The target is a bacterial CENP-V/GFA domain-containing protein.

Target sequence: MVTGRCQCGAIHYAAEGEPVYSALCHCSDCRMSAGAPMVGWALFAHDKVTIEGDPVTYQSSDNATRHFCGTCGTGLFYTNPTVFPGMIDIQSATLDDQSAFPPAVHVQYAEAAPWMAAAHDLPRFDRYPSD

Starting minibinder sequence: QSVVEKLLELLKQGNFEALKELVRENPEAFKELLKELLNEDLSEAFLMRIFIVFIMMRGIGFEEYDELAEYFRKFYEKFREIMGDHHHYHHHQ

All structures and effects described here are predicted by computation, and none has been measured in the laboratory.

The first candidate carries I55F, and predicted binding is reduced. In the parent, the best design so far, I55 on the binder's fourth helix rests against Y21 and V107 of the target. Phenylalanine keeps V107 but loses Y21. Both side chains are hydrophobic, so the likely difficulty is shape: a rigid ring may be unable to meet both strand residues at once.

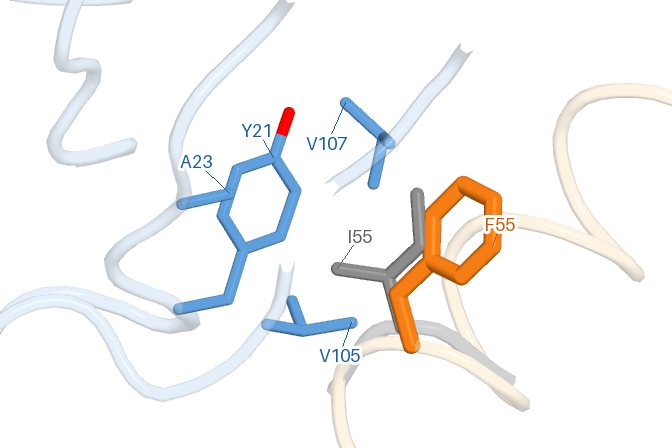
I55F is shown with target Y21, A23, V105 and V107, with the old side chain in gray, the new one in orange and target residues in blue. Throughout, dashed lines are the polar contacts of just the one model drawn; the text follows the consensus of the predictions, so the two can differ.

Q93R, at the end of the binder's tail, leaves predicted binding essentially unchanged. Glutamine hydrogen-bonds to target D29, and its backbone bonds to target S61 and Y78. Arginine still lies against D29, but those bonds give way to a backbone bond with target S60. No salt bridge appears despite the opposite charges, and the parent is kept.

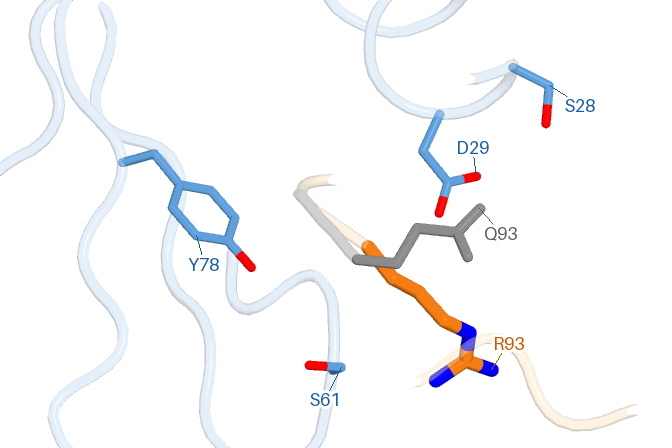
Q93R is shown near target S28, D29, S61 and Y78.

Together, F16Y, E17Q and H91Y give a predicted loss. Binder F16 normally sits among target V20, F84 and M87; tyrosine keeps only V20 and hydrogen-bonds to the backbone of target V83. Q17 leaves target A45 for E18 and V20, while Y91 adds contact with target Q108. Binder R49 also loses its hold on target V83. New polar contacts may be poor compensation for disturbing this hydrophobic patch, though no single substitution can be blamed.

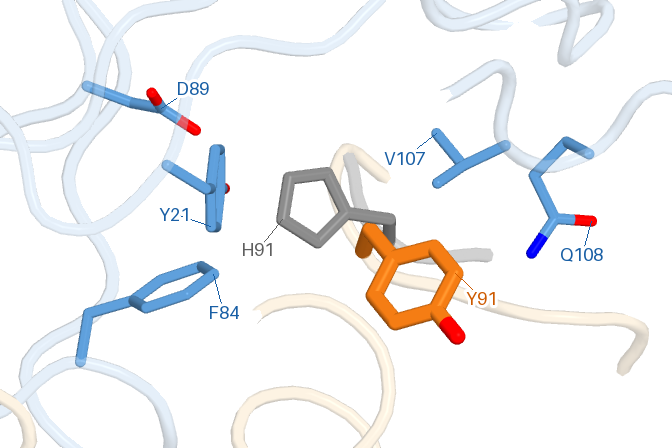
H91Y is shown with target Y21, F84, D89, V107 and Q108.

Combining F16Y, R49F and M56R is expected to hurt badly. The candidate has no reliably modelled complex, so only the old contacts can guide an explanation. Binder R49 hydrogen-bonds to the backbone of target T82 and V83, which a phenylalanine side chain cannot do. Binder F16 and M56 both cover target V20, and their replacements bring a hydroxyl and a charge to that nonpolar surface. Any of these could contribute.

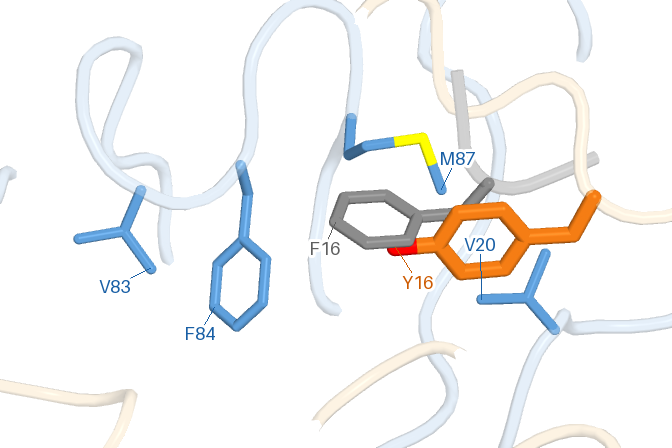
F16Y is shown beside target V20, V83, F84 and M87.

With E17V, predicted binding is improved. The glutamate, on the binder's second helix, lies against target A45, whereas valine lightly brushes target V20, A45 and M87. These neighbors are all nonpolar, so removing a charge from their midst plausibly matters more than the slight contacts valine makes. Binder H91 loses its backbone bond to target Y78, but the candidate still becomes the parent.

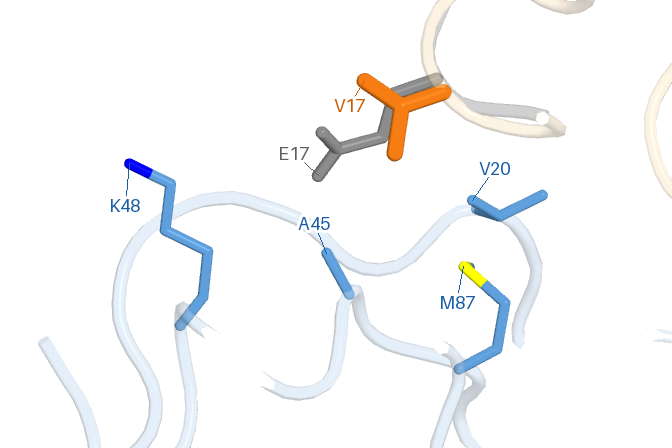
E17V is shown with target V20, A45, K48 and M87.

Y89E makes no appreciable difference to predicted binding. The tyrosine in the binder's tail only grazes target D29, and glutamate finds no lasting partner. There seems to be little interaction to lose here, and the substitution is not carried forward.

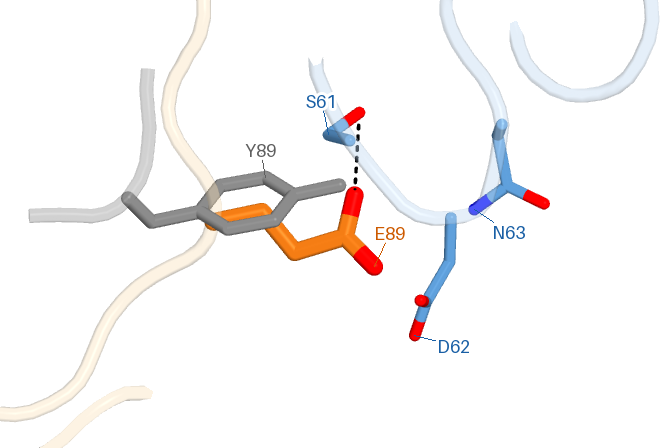
Y89E is shown near target S61, D62 and N63.

Predicted binding also holds level with Y89F. Without the hydroxyl, the ring exchanges a faint contact with target D29 for an equally faint one with Q108. Elsewhere, binder K20 gains contact with target V20, and binder H91 recovers its backbone bond to target Y78. These additions bring no clear benefit, so the parent stays.

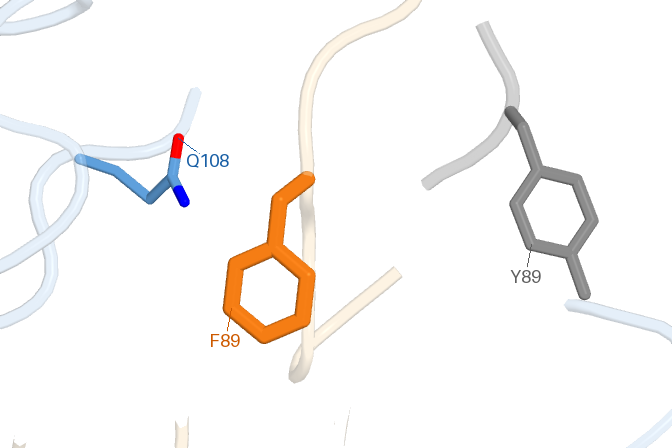
Y89F is shown near target Q108, with the old binder laid onto the new pose.

F16W produces a large predicted loss. Tryptophan still reaches target V20 and M87 but loses F84, and the binder shifts on the target. Binder K20 gives up its hydrogen bonds to the backbone of target P19 and V20, and binder R49 loses its bond to V83. The tail gains contacts, to little avail. The larger ring probably cannot fit where phenylalanine does, and so displaces the interactions around it.

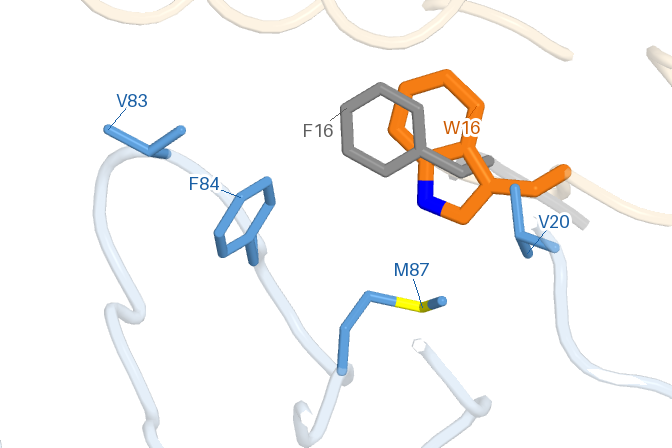
F16W is shown among target V20, V83, F84 and M87.

H92M is predicted to be about neutral. Binder H92 nestles against target C30, W41 and Y78 and hydrogen-bonds to W41 and D89, while methionine keeps no persistent contact. However, the neighboring binder H91 takes up W41 and D89 and also reaches target V107. The tail appears able to swap one histidine for another, which would explain why a well-connected residue is replaceable. The parent retains H92.

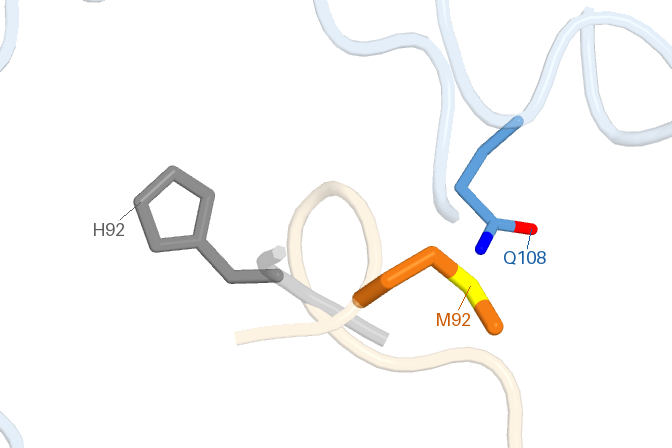
H92M is shown near target Q108, with the old binder laid onto the new pose.

The combination of R49I, H91S and Q93Y sharply reduces predicted binding and leaves the binder's placement uncertain. Isoleucine cannot supply the side-chain hydrogen bonds that R49 makes to the target's T82 and V83 backbone. In this parent, binder H91 contacts target C27 and Q108, while binder Q93 bonds to target Y21 and D89 and touches F84. Helix and tail are altered together, so their shares of the loss cannot be separated.

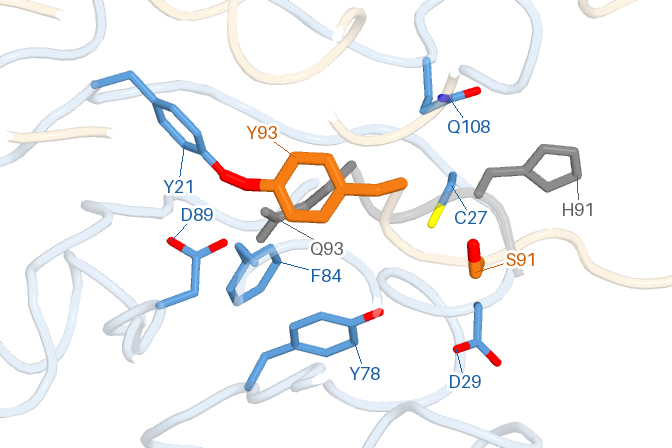
Q93Y and H91S are shown with target Y21, C27, D29, Y78, F84, D89 and Q108.

Y89K leaves predicted binding much as it was. Lysine drops the tyrosine's glancing contact with target D29 and forms no stable replacement. An acid, a base and a nonpolar ring have now fared alike at binder position 89, suggesting that its side chain contributes little. The parent is unchanged.

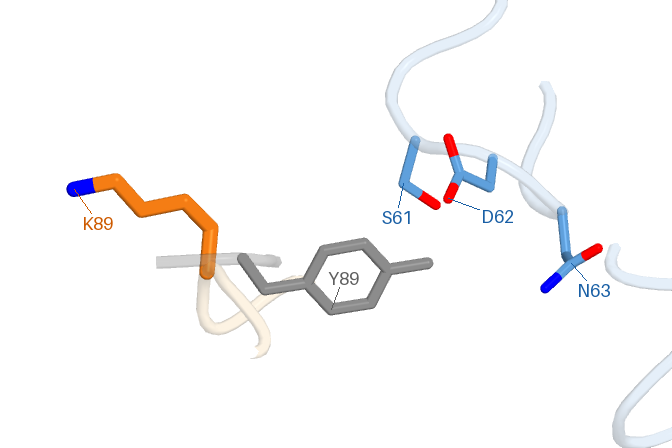
Y89K is shown near target S61, D62 and N63.

A large predicted loss follows from R49V with I55V, and no dependable pose emerges. Both substitutions shorten side chains on the binder's fourth helix. Valine at 49 cannot reproduce arginine's bonds to target T82 and V83, and valine at 55 may be too short to span target Y21 and V107. Valine also favors helices less than arginine does, though these explanations remain inferences.

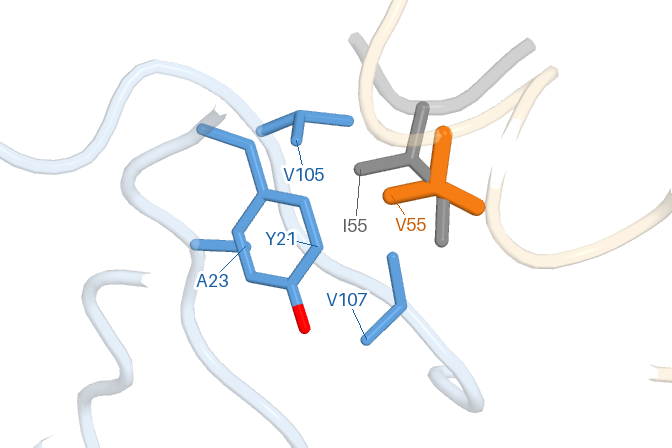
I55V is shown with target Y21, A23, V105 and V107, with the variant laid onto the earlier design's pose.

R49N, R58E and H92Y together are expected to hurt substantially. Asparagine is polar but short, and it fails to hold target T82 and V83. E58 keeps arginine's contact with target V105, while Y92 leaves the site around target W41 and only skims Q108. The binder moves, its F16 loses target F84, and its K20 loses the bonds to the target backbone. Fresh contacts, including binder I52 with target L43, do not make up the difference.

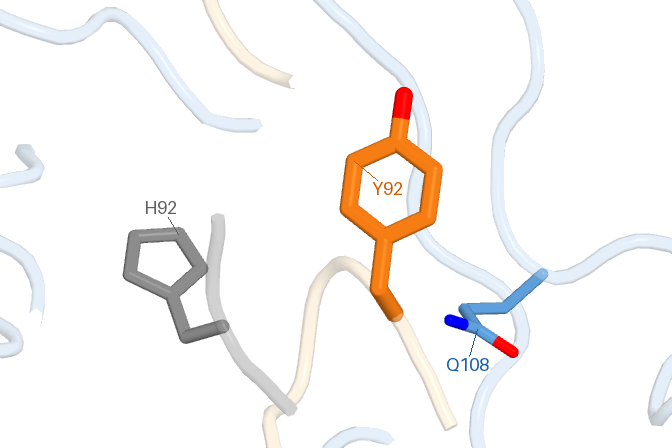
H92Y is shown near target Q108, with the old binder laid onto the new pose.

F51G, I55M and R58Q bring a predicted gain. Methionine preserves isoleucine's contacts with target Y21 and V107 and adds A23, perhaps because a flexible chain follows this surface better than the ring tried earlier. Q58 maintains contact with target V105 without a charge, and binder position 51 has no sustained target contact before or after. Binder K20 also gains contact with target V20, and binder H90 with target C27 and Q108. The gain belongs to the set, and all three substitutions enter the parent.

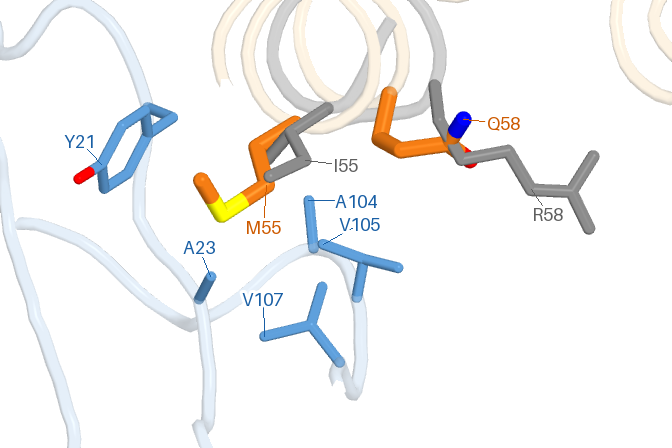
I55M and R58Q are shown with target Y21, A23, A104, V105 and V107.

With K20M, predicted binding is greatly reduced. The binder's lysine lies along target V20 and hydrogen-bonds to the backbone of P19 and V20. Methionine is similar in length but has no amino group to donate those bonds, and it falls out of contact. The loss spreads: binder F16 leaves target V20, binder V17 leaves target M87, and binder M55 leaves target A23. The lysine thus seems to position the surrounding hydrophobic side chains as well as making its own bonds.

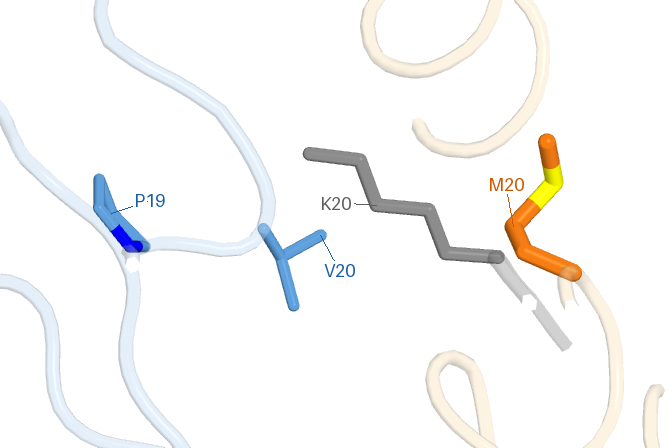
K20M is shown beside target P19 and V20.

A45V on the binder's fourth helix is expected to help. Alanine only just reaches target T82 and V83, whereas valine sits firmly against T82. Its extra methyl groups probably fill a small gap beside the target loop that binder R49 holds. This candidate is the new parent.

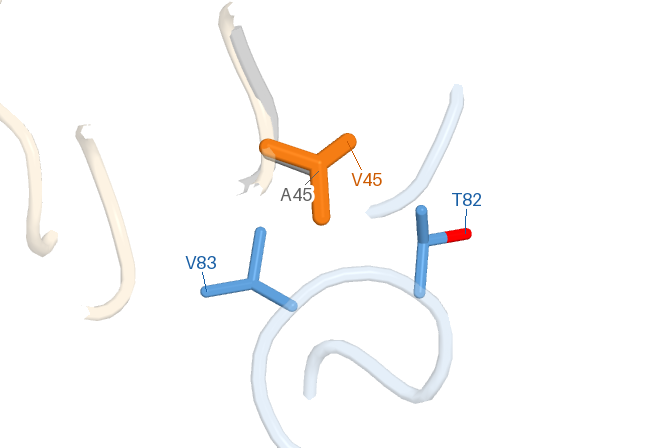
Binder A45V is shown next to target T82 and V83.

Predicted binding improves with A69M and F79V, both on the binder's fifth helix. Neither position makes a lasting contact with the target before or after, and the only difference at the interface is that binder H91 loses contact with target Y78. The contacts do not explain the gain, although an effect on the binder's own packing is possible. Both substitutions are carried forward.

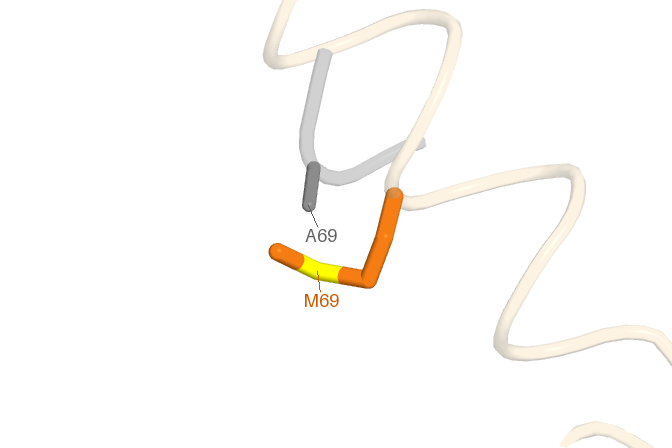
A69M is shown with no target residue close enough to be drawn.

G59Q has no clear effect on predicted binding. The binder's glycine scarcely meets target A104, while glutamine rests against target Y21 and hydrogen-bonds to the backbone of S22. The cost of immobilizing and desolvating a flexible polar side chain may offset these new interactions. The parent keeps its glycine.

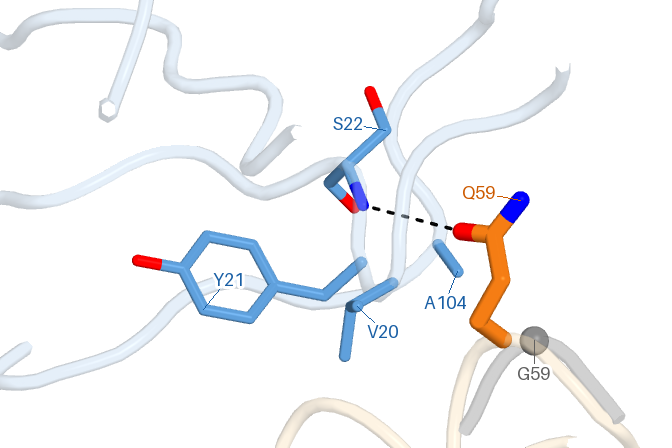
G59Q is shown with target V20, Y21, S22 and A104.

The best design overall carries E17V, A45V, F51G, I55M, R58Q, A69M and F79V. Its predicted binding is far better than that of the starting design, and its interface is modelled with confidence.

Final sequence: QSVVEKLLELLKQGNFVALKELVRENPEAFKELLKELLNEDLSEVFLMRIGIVFMMMQGIGFEEYDELMEYFRKFYEKVREIMGDHHHYHHHQ

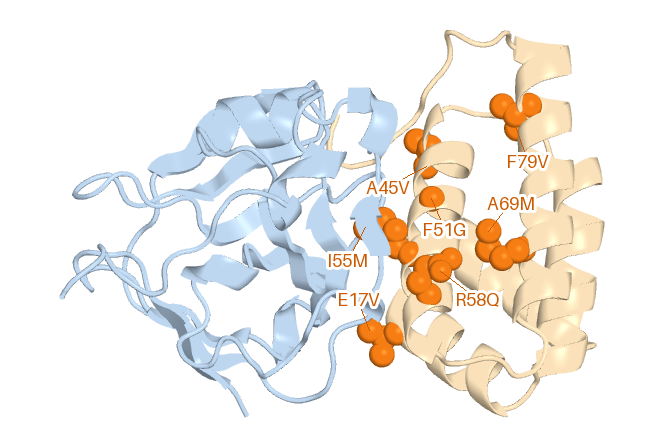
The whole final complex is shown with the target in pale blue, the binder in pale orange and the side chains that differ from the start as orange spheres.

Against this target, the predictions favor closely fitted hydrophobic side chains flanked by long hydrogen-bond donors that reach the target's backbone. On the binder's second helix, they favor phenylalanine at 16 against target V20 and F84, a small nonpolar residue at 17 beside target A45 and M87, and lysine at 20 for the backbone of target P19 and V20. Binder R24 adds a salt bridge to target E18, though it was never varied.

On the fourth helix, binder M48, I52, M55 and M56 cover target V83, F84, Y21, V107 and V20, with Q58 against target V105. Valine is preferred to alanine at binder position 45, although its contact with target T82 is not a firm feature of the final model. Arginine at binder position 49, bonded to the backbone of target T82 and V83, appears worth keeping: every candidate that replaces it suffers a large predicted loss, though each carries other substitutions too.

The binder's tail, from H90 to Q93, contacts the region around target C27, W41 and Y78, but it rearranges readily, and the single substitutions tried at binder positions 89, 92 and 93 change little. The predictions argue most clearly against a larger ring at binder position 16, phenylalanine at 55, a return to glutamate at 17, and trading the hydrogen bonds of K20 for a nonpolar side chain.